Our target was a PIN domain-containing protein from Nitrospirota: MVIIDTGPIVAFFDESEPSHEICKSTLKKIKVPLLTSWPVLTESFYLLGDWRKGQSELWDFIIAGGLNVYDIPSSDFGRLRDLMEKYSDKPMDLADATLVLIAEIQKIKTVFTLDRDDFYLYRPKHFTHFNIIPG

Our starting binder was a nanobody, numbered sequentially along its chain: EVQLVESGGGLVQTGDSLRLSCAASGSDLHPPAMAWFRQAPGKQRELVARVDEDGRAAYADFAKVRFTISRDTAKQTVYLQMSSLRPEDTAVYYCAVVNLFLLYWGQGTQVTVSS

A model of the two together, with the target as the first chain:
Amino acid sequence: MVIIDTGPIVAFFDESEPSHEICKSTLKKIKVPLLTSWPVLTESFYLLGDWRKGQSELWDFIIAGGLNVYDIPSSDFGRLRDLMEKYSDKPMDLADATLVLIAEIQKIKTVFTLDRDDFYLYRPKHFTHFNIIPG
Amino acid sequence: EVQLVESGGGLVQTGDSLRLSCAASGSDLHPPAMAWFRQAPGKQRELVARVDEDGRAAYADFAKVRFTISRDTAKQTVYLQMSSLRPEDTAVYYCAVVNLFLLYWGQGTQVTVSS
């Protein structure tokens, strides 16, 4: 699996985004399922908000199974808080915290993000660094 | 581009079975998911079932008992086996395929269930 962040989702569904072409070409290389979180989707739908066709296309994509959403149980909320406190100087937002948590639980090393500098700093349990794409 | 060809629809009686097929073709075809949707007259299009590359399926509540989705990865084909059909299953059934972060739709195949 590959973890996907808000930036690539928005860049793919909004052709006017400067990163549209790089995210499109990166997606062609991904042969494994995509995984994300509800905070990432909340951000993605918000950023697509003025483009109702994009929001509808994102919904259809999720419903058809193109994007998997990890359901974080309440027993893991303490770890989310600890991550946000650990990276408070950055600061880490909730969406980033959920992606780091998912990487720890699911043991997924690869993240698809446009925030390379941020994800380079994160140190999930079990990994030295994320493998960040696009590379 | 991905092209989708549905088949297997038709007119049947209550209690009958039907098997829908959808063959996908195109370049760079590595679909992480394939699905069936339906649209009854006057209603919005709704998910019937979806299946991933590992054969894991998810079903709408109305479909869980009576319908089975499956895929043949070698043929890039998704099937919907429909059993114990009812008049309320009357709809246009659409194949949907995810490929390269795009969702492709078939033209639809009509299923009509008479009393």

All structures and outcomes here were computed, with a prediction rather than an assay deciding each verdict.

With the first substitution, R50M, binding was predicted to go down. The binder's Arg50, in CDR2, had hydrogen-bonded to the backbone of target Ile63 and rested against Ala64 and Gly65. A methionine side chain cannot donate that bond, which may explain the loss, although the variant could not be placed reliably on the target. The starting design remained the template, the best design so far and the basis for the next step.

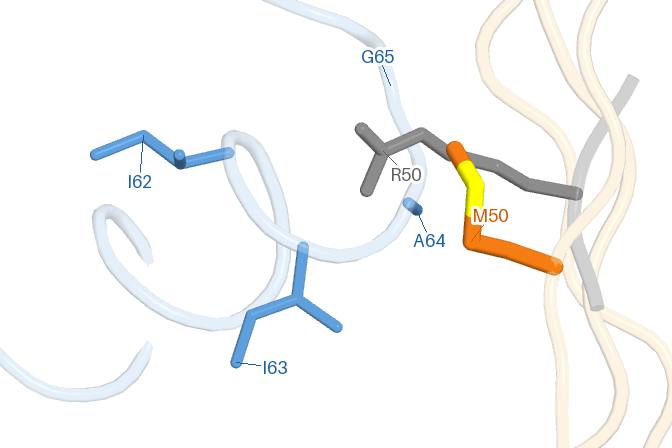
R50M is shown with the old side chain in gray, the new one in orange, and target Ile62, Ile63, Ala64 and Gly65 in blue. Each close-up shows one of several predicted models, with close polar atoms joined by dashes; some don't hold up in repeat predictions, and the text doesn't count them.

Following F101N, in CDR3, the binder was predicted to bind more strongly. Phe101 had sat among hydrophobic target residues: Ile4, Ile9, Phe12, Phe13, Leu27, Leu34 and Phe61. Asparagine kept only Leu27 and Leu34 from that group, but it hydrogen-bonded to the backbone of Leu27 and Ile30. Elsewhere, binder Leu102 reached target Lys28, while binder Ala33, Leu100 and Leu103 drew away from Gly65, Lys28 and Ala64, respectively. Pairing a small amide with the target's main chain apparently outweighed the lost hydrophobic contact. This variant became the template.

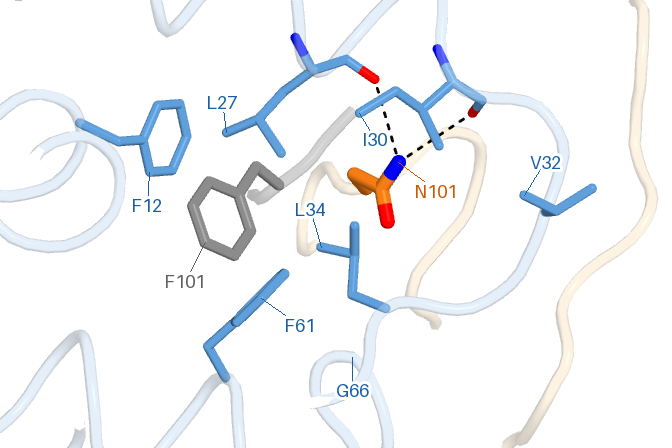
F101N is shown among target Phe12, Leu27, Ile30, Leu34 and Phe61.

Carrying L103I, also in CDR3, the binder was expected to bind less readily. Leu103 had leaned on target Asp60 and Phe61, whereas isoleucine touched only Phe61. Binder Asn101 also traded its backbone hydrogen bond with target Leu27 for one with Val32. A new salt bridge between binder Asp28 and target Lys31 evidently did not compensate, and leucine stayed.

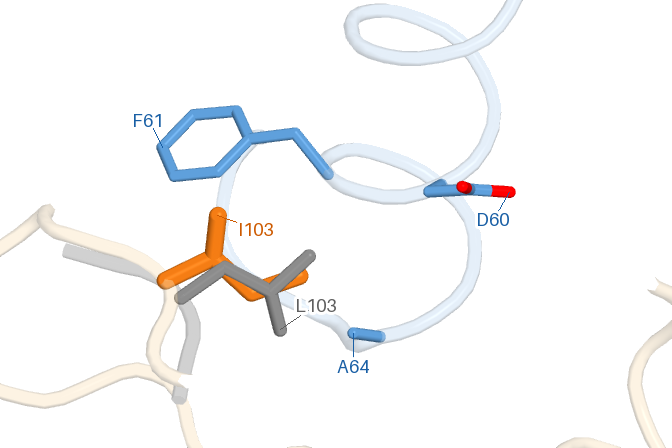
L103I is shown beside target Asp60, Phe61 and Ala64.

When L100E was applied, modelled binding persisted about unchanged. This CDR3 leucine had lain against target Lys31, and glutamate formed a salt bridge with the same lysine. Charged groups must shed water to pair up, so the exchange may have been roughly even. The template kept Leu100.

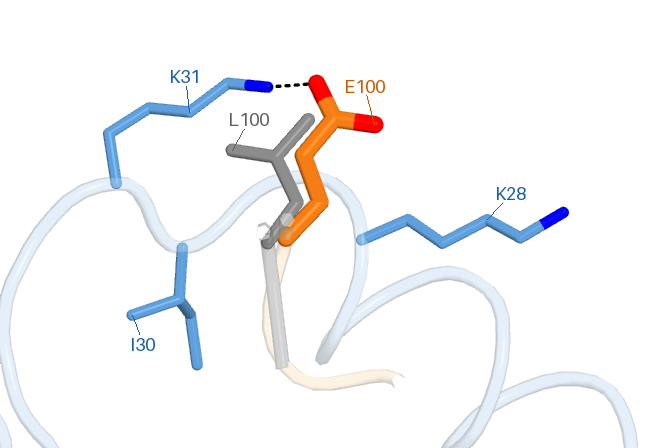
L100E is shown with target Lys28, Ile30 and Lys31.

The predicted interaction of the A33H variant gained strength over the template. Ala33, in CDR1, had only grazed target Ala64, while histidine reached far enough to settle against Gly65. Glycine leaves its backbone accessible, and a compact ring plausibly covered that surface better than a methyl group could. His33 joined Asn101 in the template.

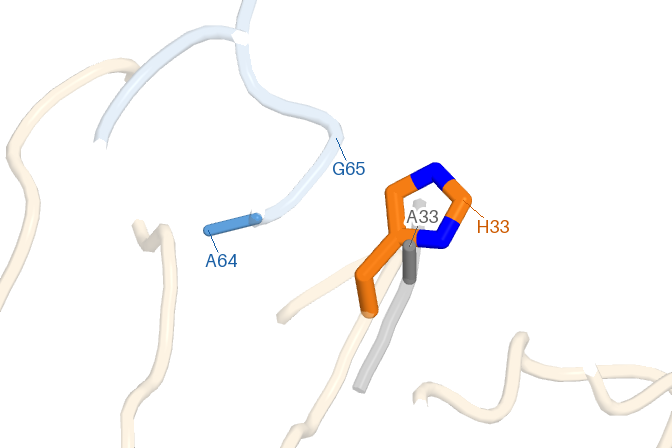
A33H is shown next to target Ala64 and Gly65.

The model suggested that L103I, now on the His33 template, left affinity far lower than before. This time isoleucine retained leucine's target partners, Asp60 and Phe61, so the contacts did not explain the drop. Branching nearer the backbone may have suited the loop poorly in either background. Leu103 was retained.

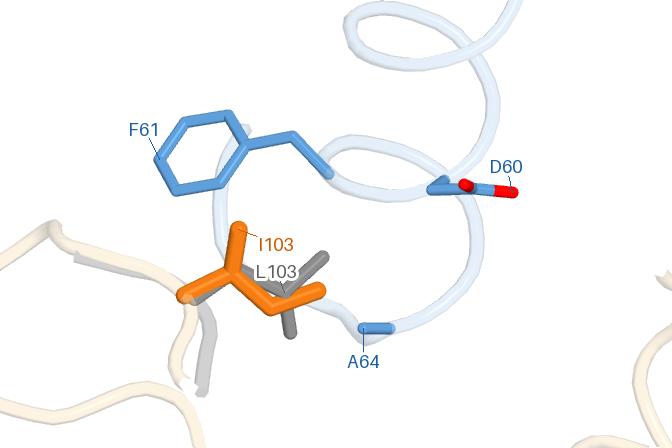
L103I is shown against target Asp60, Phe61 and Ala64.

With N101L applied to the binder, binding was predicted to go down sharply. Leucine is close to asparagine in size, but its side chain cannot hydrogen-bond to the backbone of target Leu27 and Ile30. No dependable bound arrangement emerged, so the loss of those bonds was only an inferred cause. The template was unchanged.

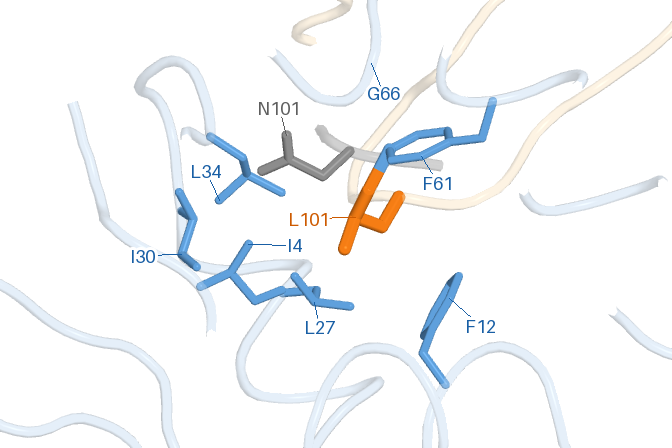
N101L is shown among target Phe12, Leu27, Ile30, Leu34 and Phe61.

Following N101H, the binder was predicted to bind much more weakly. Histidine touched target Leu27, Ile30, Pro33 and Leu34 and kept the hydrogen bond to the Ile30 backbone, but bonded to Val32 in place of Leu27. Hydrogen bonding alone therefore seemed insufficient, and the bulkier ring probably could not reproduce asparagine's geometry. Asn101 stayed.

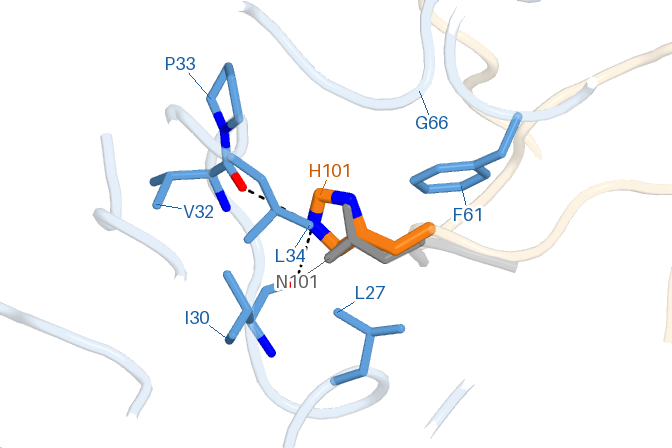
N101H is shown with target Leu27, Ile30, Val32, Pro33 and Leu34.

Bearing N101D, the binder was expected to bind far less readily. Its position on the target became uncertain, leaving no new contacts to inspect. Aspartate has nearly asparagine's shape, but replaces the amide's hydrogen-bond donor with a charged oxygen, probably a poor partner for the backbone carbonyls of target Leu27 and Ile30. The substitution was dropped.

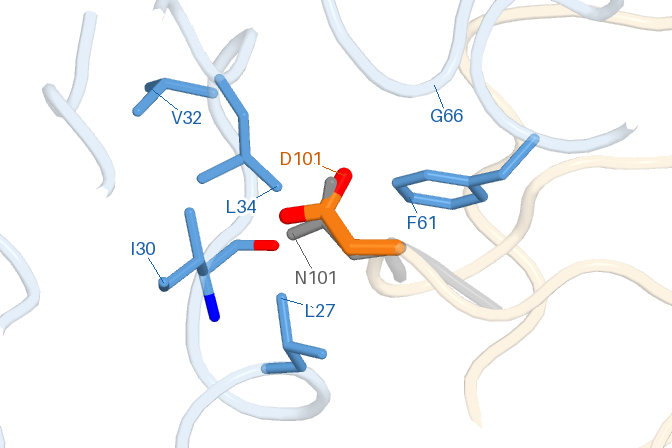
N101D is shown near target Leu27, Ile30, Val32 and Leu34.

When H33Y was applied, the predicted hold on the target weakened greatly. Tyrosine lay against target Gly65 as histidine had, and binder Leu103 even gained contact with target Ala64. The larger ring may have been harder to accommodate, but the contacts themselves offered no explanation. His33 remained.

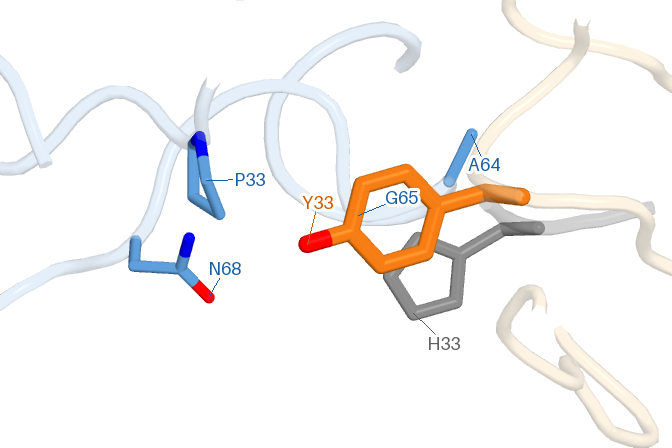
H33Y is shown beside target Pro33, Ala64, Gly65 and Asn68.

The computed interaction of the L102Y variant lost a great deal of strength against the template. Leu102, in CDR3, had nestled against target Phe12 and Lys28, and with tyrosine there the complex could not be modelled with confidence. A longer, rigid side chain with a polar tip perhaps did not fit where leucine had. The template kept Leu102.

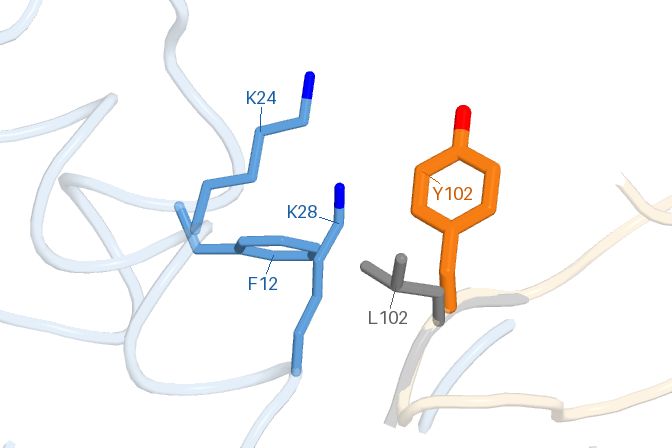
L102Y is shown with target Phe12, Lys24 and Lys28.

The model suggested that R50M, repeated on the current template, left affinity lower than before. At this step the new contacts could be read: methionine still touched target Ala64, but lost Gly65 and the hydrogen bond to the Ile63 backbone. Binder Asn101 also switched a backbone bond from target Leu27 to Val32. A long side chain without arginine's polar end seemed inadequate, and Arg50 stayed.

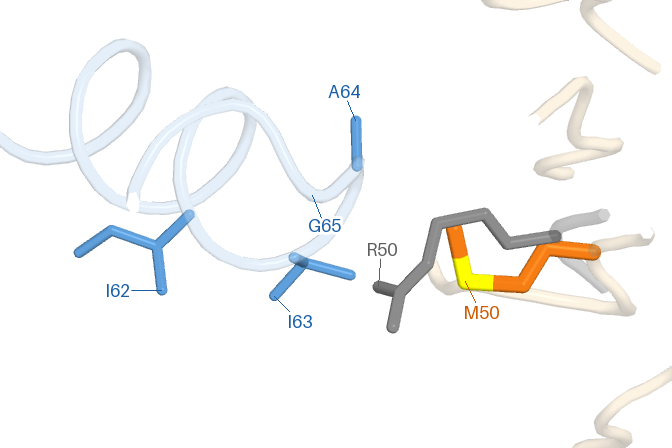
R50M is shown alongside target Ile62, Ile63, Ala64 and Gly65.

With R50P in place, binding was predicted to go down steeply. Proline lacks both the reach and the donor groups that arginine had offered target Ile63, and it may also have distorted the binder's strand. The variant had no trustworthy placement to confirm either idea, and it was set aside.

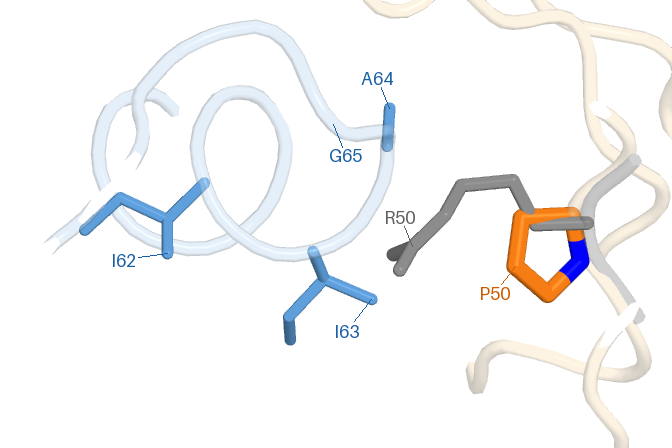
The R50P variant is laid onto the earlier design's pose, beside target Ile62, Ile63, Ala64 and Gly65.

Following R50T, the binder was expected to bind far more weakly. Threonine merely brushed target Ile63, without arginine's backbone hydrogen bond or its contacts with Ala64 and Gly65. A hydroxyl can donate a hydrogen bond, but this side chain was presumably too short to deliver it. Arg50 was again retained.

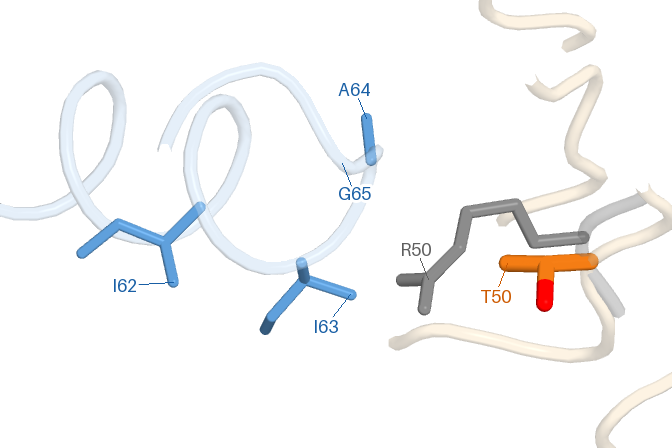
R50T is shown near target Ile62, Ile63, Ala64 and Gly65.

Carrying V98I, in CDR3, the binder was predicted to bind more readily. Val98 had touched target Ala64 and Gly66, and isoleucine kept Ala64 while exchanging Gly66 for Phe61. Binder Leu100 also regained target Lys28, though Asn101 slipped away from target Leu34. The extra carbon plausibly gave a snugger hydrophobic fit against the phenylalanine. Ile98 entered the template.

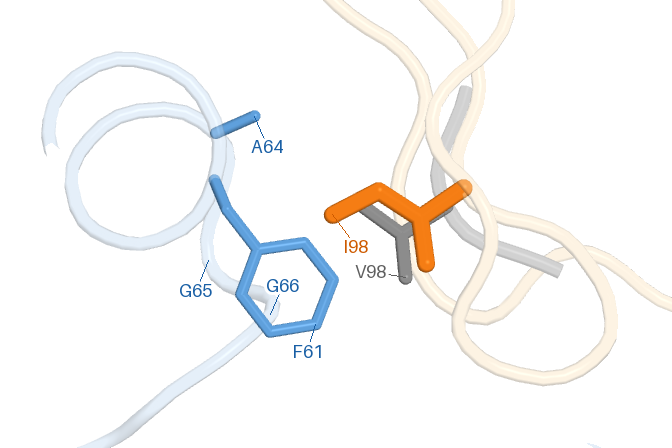
V98I is shown with target Phe61, Ala64, Gly65 and Gly66.

When I98A was applied, modelled binding weakened severely. No reliable complex was obtained, but alanine's methyl group was unlikely to fill the space isoleucine had occupied against target Phe61 and Ala64. Together with the previous step, this suggested that the position needed hydrophobic bulk. Ile98 stayed.

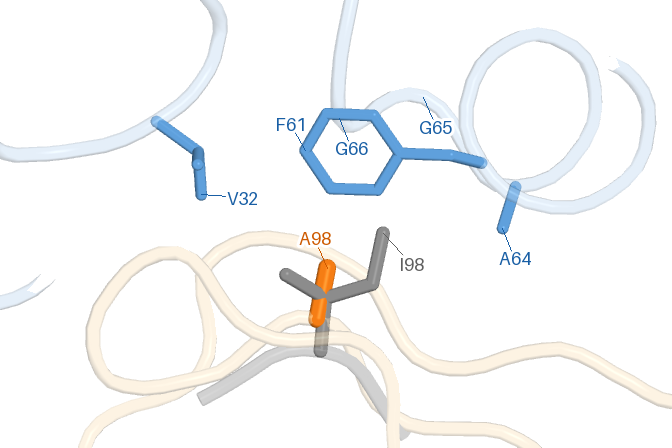
I98A is shown among target Val32, Phe61, Ala64, Gly65 and Gly66.

The best design overall thus carried A33H, V98I and F101N. It was predicted to bind far better than the starting nanobody, with moderate confidence in the modelled interface. Its sequence was: EVQLVESGGGLVQTGDSLRLSCAASGSDLHPPHMAWFRQAPGKQRELVARVDEDGRAAYADFAKVRFTISRDTAKQTVYLQMSSLRPEDTAVYYCAVINLNLLYWGQGTQVTVSS

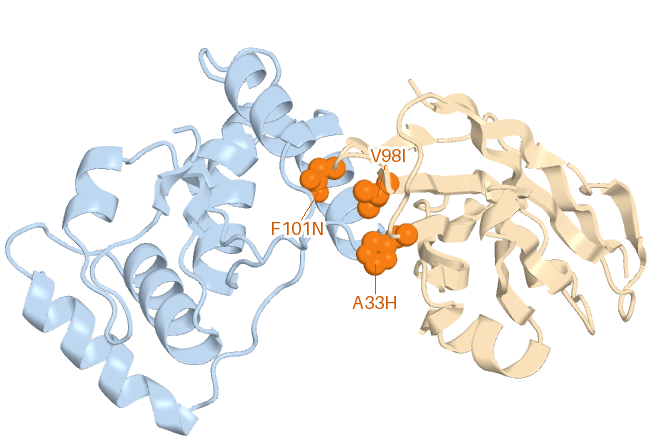
The whole final complex is shown with the target in pale blue, the binder in pale orange, and the side chains that differ from the start as orange spheres.

So what did this target want from a binder? The predictions favored side chains that could hydrogen-bond to its backbone. In the final model, binder Asn101 bonded to target Leu27 and Ile30, Arg50 to target Ile63, and His33 to target Gly65. That meant a small neutral amide at 101, a long donor at 50 and a compact polar ring at 33.

Around those bonds, the predictions favored aliphatic side chains of particular shapes: isoleucine at 98 against target Phe61 and Ala64, leucine at 102 against target Phe12, Lys24 and Lys28, and leucine at 103 against target Asp60 and Phe61. Position 100 was more forgiving, accepting leucine or glutamate beside target Lys31. The binder's framework also took part, although it was never varied: Phe37 and Leu47 covered target Ile63, while Trp105 touched target Asp60 and Arg45 formed a salt bridge with it.

The changes to avoid, as far as these predictions went, were methionine, proline or threonine at 50, alanine at 98, tyrosine at 33 or 102, isoleucine at 103, and a hydrophobic, bulkier or acidic replacement for Asn101.